Side-chain changes in a minibinder against ACR

The target is ACR from Roseobacteraceae.

Target sequence: MGSRIAALSIVFGLWAGAGCATDDMADDLAPQGDHSQIPATAEDPSAAAAHAGDDAASETPGELTPLAPIGQEAAAVTPPDPDAPECKADTLFIRGDFGLARFNVAVAETPEERNQGLMFVEQMPMSTGMLFVYPSQRPVAFWMKNTLIPLDMIFADQHGVVVDVHENAVPGDLTSIPSAEPAQYVLEVNGGLTRLLGISEGDQLNHQAITEAAWPCRIAAE

Starting binder sequence: MKFKIDEEQIKEVIEEENYIEIKFKNLSKEEYEELIRQYEEMYGEDDPEVELFVLKNRIIILQ

Structure prediction before any mutation:
């Protein structure tokens, strides 16, 4: 029996619902709630840890001071991986024993962006997520205030290596969700997706915001 | 570009509301690396017409 290769014409099966919502309705979110100023009585002292990231906002982002000699590799420098994904702001990859996954991502780097997160999002494509970027590796905690969809939270260290996964965070739940280990990057994706894909501790994230990545993206050739 | 799958590799196809899962019998290292090469080529140039995840012995196609 000979081997057969079928071109999988990915017929999308255009059973997509036609009911595309209009994008114009979003203009009415007047003042974005900064919930950090509203310590609900249900909030415990642990909420103070949730704001530790705000103090780090005093760091000037993007201050690039070349202190060291030119990427002086003297040591056992691993050659750039020519097969690594190209660095793109809107694209994140995860690899591990499960295989490889690609996400379209929005990046939350400022305290304001991180505080907003995915609040008020009513749906998100399964291949879409939000990457939270902190200035340094630290204890982080999340909650589901004003969050309308279930999320999985993938906590990664300063090298983009996954150290904790929180599955199926409950919409609207104000209970603090601390990372089990200090983290610098957090990827939020649709709830249940990490189990579906098999994402677990030790997996590696690839994104240009991960500056000391264990699996760095490839800078495009000039 | 079309993603090419050898039908003899397929163990099971599971259809769900939001995705299709193709499970493979047991991919060799070379077969898995070919799928990864196609996956990276598909995402290396333009936005793909379809979104999918290439996993160790399965593919998830998003709808």

All structures and effects on binding described here are computed predictions, not measurements.

The first mutant, L55F, appears detrimental to predicted binding. In the parent sequence, meaning the best design so far, L55 lies on the binder's fourth strand against target F98 and L197. With phenylalanine there, the binder cannot be placed reliably. The ring is hydrophobic too, so its size or shape may be the problem. L55 stays.

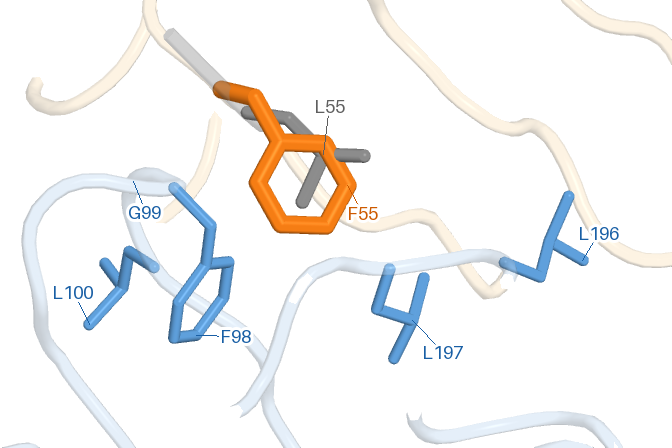
L55F is laid onto the parent's pose, with the old side chain gray, the new one orange and target residues, including F98 and L197, blue. Dashes in these pictures mark polar contacts in a single prediction; the text goes by what most predictions agree on, which may be fewer bonds.

The predicted effect of I36A+L55K on binding is unfavorable. Binder I36, on the first helix, rests on target L100. Alanine shortens that side chain, while lysine at 55 brings a charge to a hydrophobic patch. No dependable binding mode emerges, and either change could be responsible. Both are dropped.

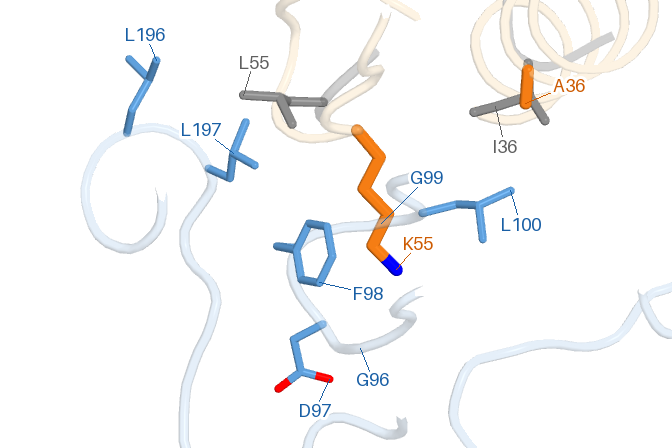
The I36A+L55K mutant is shown with target F98, L100 and L197.

When E40L is introduced, the complex is predicted to be much tighter. The glutamate, on the binder's first helix, only grazes target D83 and L100, whereas leucine settles against target P85, F93 and L100. A nonpolar side chain probably suits this patch better than an acid near D83. The binder shifts, its Y43 gaining a backbone hydrogen bond to target K88 and its E51 a salt bridge to target R102. E40L joins the parent sequence.

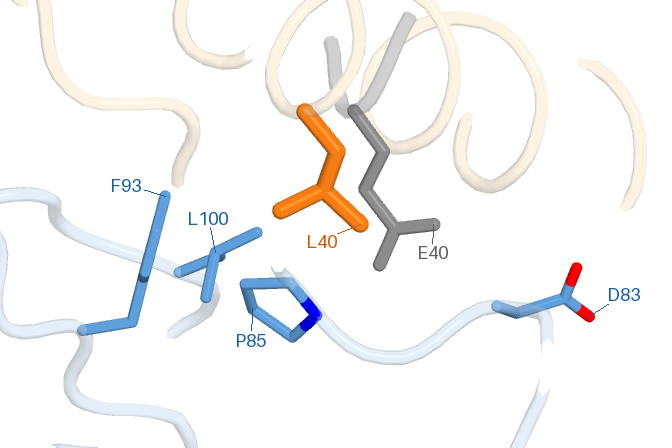
E40L is shown among target D83, P85, F93 and L100.

Introduce E45N and the result is no appreciable shift in predicted binding. This binder helix residue only brushes target K88, and asparagine finds no lasting partner, so little seems to be at stake. E45 is retained.

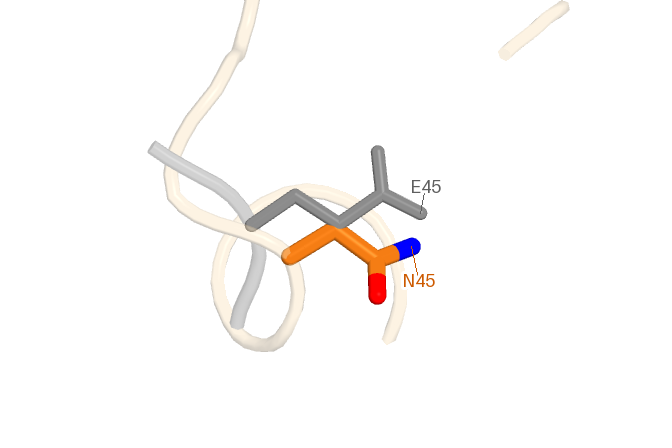
E45N is shown with no target residue close enough to draw.

The mutant carrying Y43Q+K56S underperforms the parent sequence in modelled binding. At helix position 43, glutamine hydrogen-bonds to target R102 but gives up tyrosine's contacts with target F93 and K88. At loop position 56, serine keeps the backbone pairing with target F98 and adds bonds to the backbone of target D97 and F98. The binder moves, and its L40 leaves target P85. Lost packing may outweigh the new bonds, though the changes cannot be separated. Neither is kept.

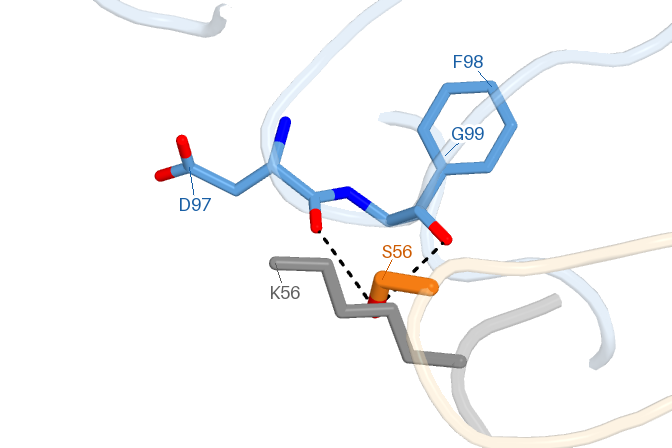
K56S is shown beside target D97, F98 and G99.

The binder with G44D+P48V is predicted to outbind the parent sequence. Glycine in the binder's helix barely reaches target K88, while aspartate forms a salt bridge with target R218, despite the nearby negative charge of target E86. Loop position 48 has no steady contact before or after. The salt bridge is a plausible explanation, but the binder also shifts, and replacing proline could contribute. Both changes are carried forward.

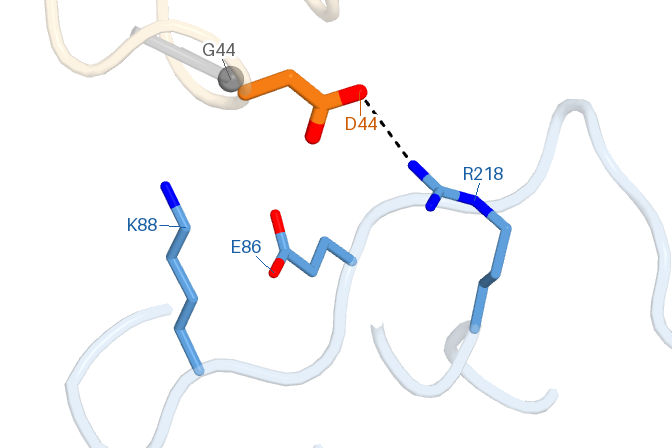
G44D is shown with target E86, K88 and R218.

F3Y+Y39Q appears strongly detrimental to predicted binding. Either ring at binder loop position 3 merely skims target F12. Binder Y39, in the helix, lies across target L100, A101 and R102 and hydrogen-bonds to the R102 backbone, whereas glutamine retains only L100. That loss is the likelier cause, although Y39Q is not tested alone. The pair is discarded.

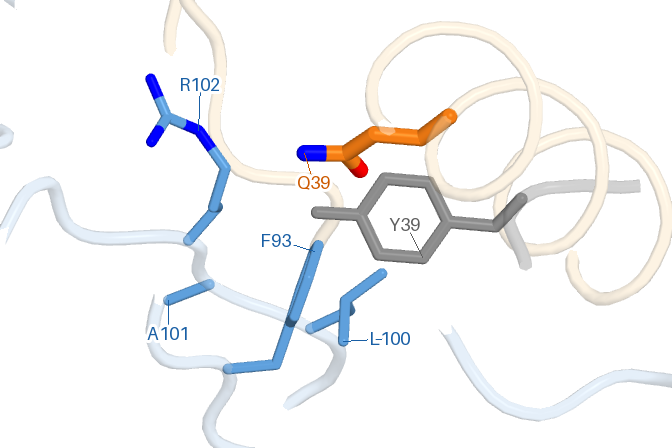
Y39Q is shown with target F93, L100, A101 and R102.

For F53N, the computed effect on binding is unfavorable. The ring projects from the binder's fourth strand onto target A101, F103, S127 and L197. Asparagine bonds to the backbone of target R102 but loses F103 and S127 as the binder shifts. A small polar group apparently cannot replace a ring in this largely nonpolar site, and F53 stays.

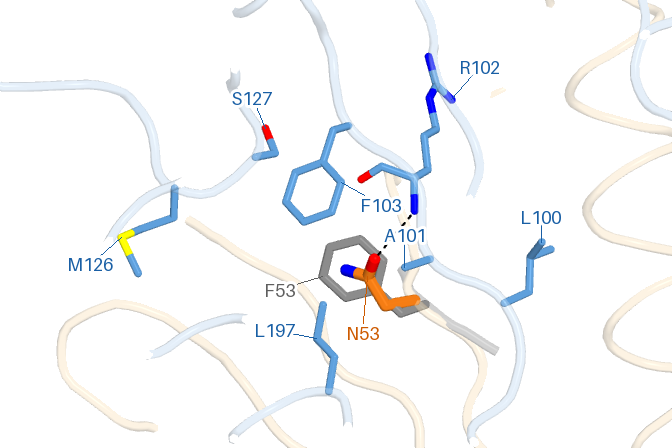
F53N is shown among target A101, R102, F103, S127 and L197.

When R58K is introduced, the modelled complex is tighter. Arginine, on the binder's fifth strand, hydrogen-bonds to the backbone of target L196, while lysine holds no steady contact, so the local contacts do not explain the gain. The benefit may be indirect, since binder I60 now meets target L196 and binder D44 gains a backbone hydrogen bond to target K88. R58K enters the parent sequence.

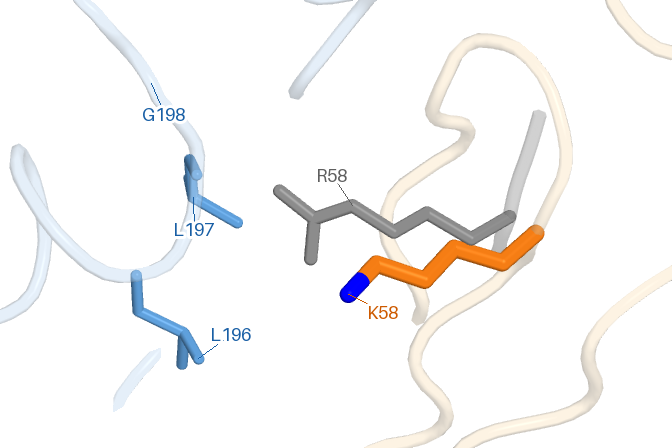
R58K is shown near target L196, L197 and G198.

Introduce L55G+L62F and predicted binding declines steeply. Glycine removes the binder side chain that rested on target L197. On the fifth strand, leucine 62 touches target M126 and S127, and phenylalanine trades S127 for target L193 and L196. The binder is displaced, and its Y39 loses target F93 and L100. A cavity at one position, added bulk at the other, or both could be responsible. Both leucines remain.

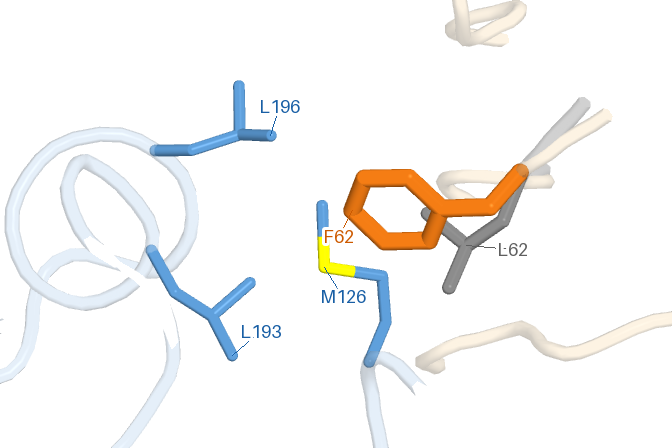
L62F is shown with target M126, L193 and L196, with the parent laid onto the new pose.

The mutant carrying E8L roughly matches the parent sequence in predicted binding. This binder loop position has no stable contact as glutamate and only grazes target R4 as leucine, probably burying too little surface to matter. E8 is kept.

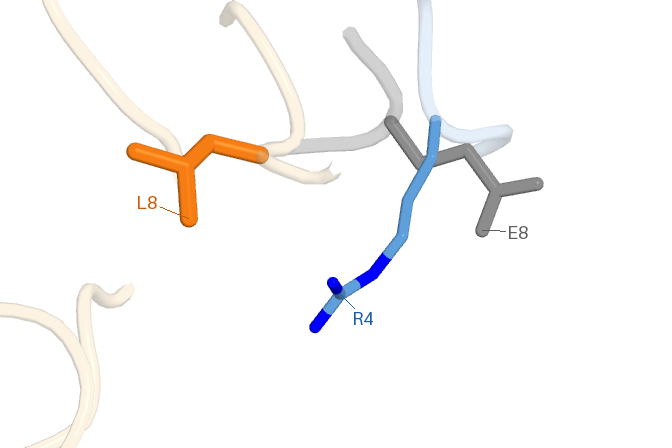
E8L is shown near target R4, with the parent laid onto the new pose.

The binder with Y32M+V50E is expected to bind about as well as the parent sequence. In the helix, methionine rests on target G99, which tyrosine only brushed. Loop position 50 exchanges a glancing contact with target W15 for one with target R102. As the binder shifts, its F3 gains target I10 but its Y19 loses target L196, and such trades may cancel. Neither change is adopted.

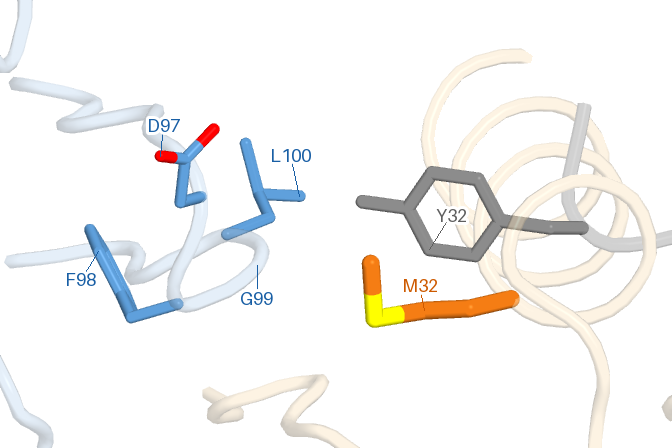
Y32M is shown beside target F98, G99 and L100.

D6L+D46P appears to weaken predicted binding. Leucine, on the binder's first strand, leans on target R4 more than aspartate did, while proline in the loop loses a faint contact with target K88. Nearby, binder D44 loses its hydrogen bonds to target E86 and K88. Proline may constrain that stretch of backbone, but its effect is not isolated. The parent sequence stands.

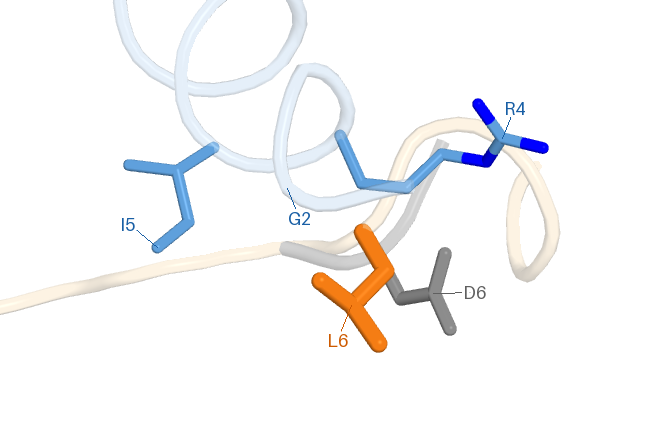
D6L is shown with target G2, R4 and I5.

The predicted effect of L62I on binding is strongly unfavorable. Isoleucine keeps leucine's contact with target M126 but loses target S127. The binder repositions, separating its Y19 from target M126 and its Y39 from target F93 and A101. The two side chains are isomers, so shape is the likely issue, as isoleucine branches closer to the backbone. L62 is retained.

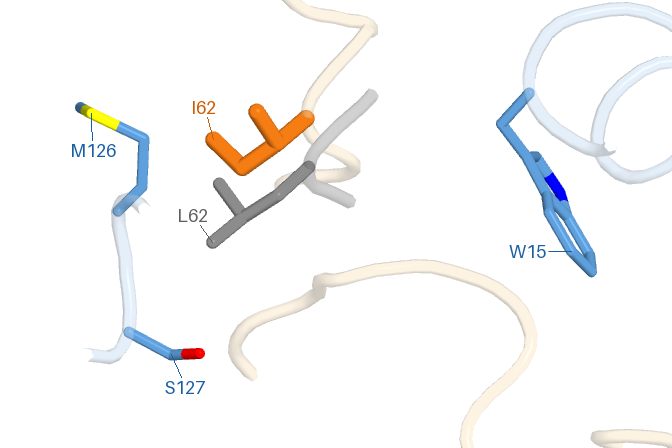
L62I is shown with target W15, M126 and S127.

When I20W is introduced, predicted affinity is essentially no different. Isoleucine, on the binder's third strand, touches target F12, whereas tryptophan makes no persistent contact. That interaction therefore seems dispensable, and the parent sequence is unchanged.

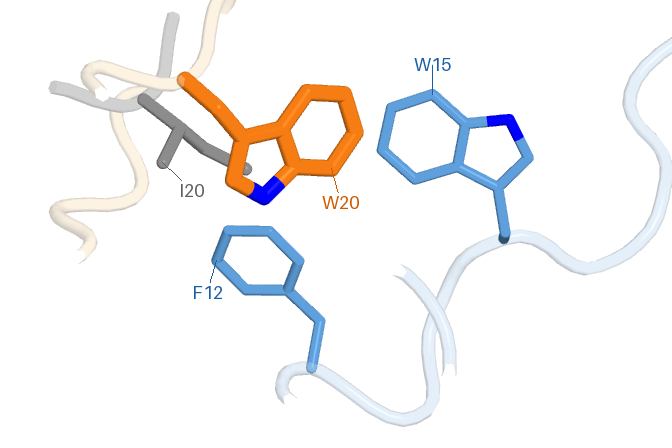
I20W is shown near target F12 and W15.

Introduce E51L and the outcome is a large decline in predicted binding. From a binder loop, glutamate forms a salt bridge with target R102 and lies against target S127. Leucine cannot pair with arginine, and no reliable complex is obtained, which suggests that the charge pair helps position the binder. E51 stays.

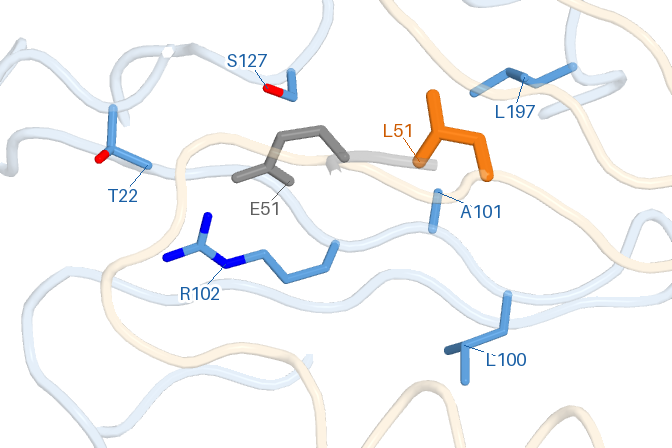
E51L is laid onto the parent's pose near target R102 and S127.

The mutant carrying Y43E falls far short of the parent sequence in predicted binding. Tyrosine lies against target F93 and R102 and makes a backbone hydrogen bond to target K88. With glutamate, the binder's placement becomes uncertain. An acid might seem suited to these basic neighbors, but the ring's packing probably matters more, consistent with the earlier mutant containing Y43Q. Y43 is kept.

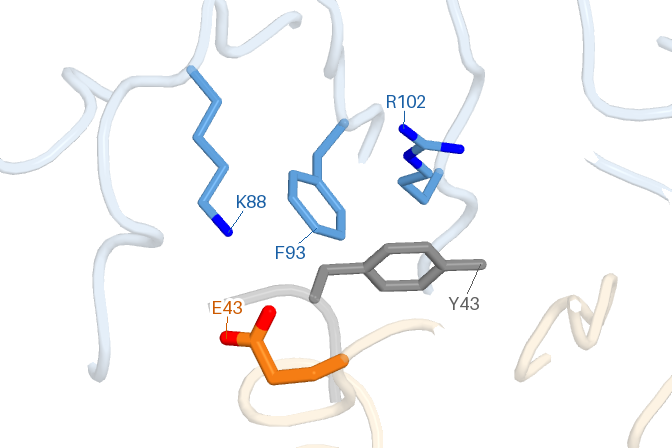
Y43E is laid onto the parent's pose beside target K88, F93 and R102.

The best design of the series carries E40L+G44D+P48V+R58K. Its interface is modelled with confidence, and it is predicted to bind far better than the starting binder.

Final binder sequence: MKFKIDEEQIKEVIEEENYIEIKFKNLSKEEYEELIRQYLEMYDEDDVEVELFVLKNKIIILQ

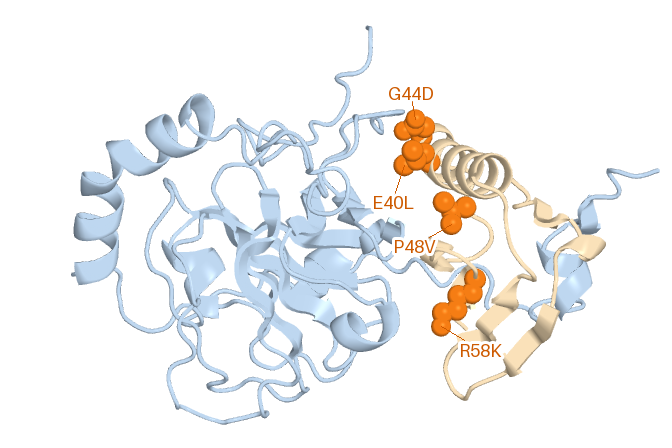
The final complex is shown with the target pale blue, the binder pale orange and the side chains that differ from the start as orange spheres.

The predictions favor a binder that covers two largely hydrophobic patches on ACR. On the binder's helix, I36, L40 and the rings of Y39 and Y43 cover the surface around target F93 and L100, with leucine in place of an acid at 40 giving the clearest gain. On the binder's strands, an aromatic F53 and leucines at 55 and 62, supported by Y19 and I60, meet the surface around target F103, M126, L196 and L197. The backbones of binder V54 and K56 pair with target L100 and F98.

Around this core, the predictions favor glutamate at binder position 51 facing target R102, and lysine over arginine at 58. They also favor aspartate at 44 facing target R218, tested only together with valine at 48. They argue against replacing the interface rings with polar side chains, removing the charge at 51, or altering the size or branching of the leucines at 55 and 62. The changes tried at peripheral binder positions 8, 20 and 45 make little predicted difference.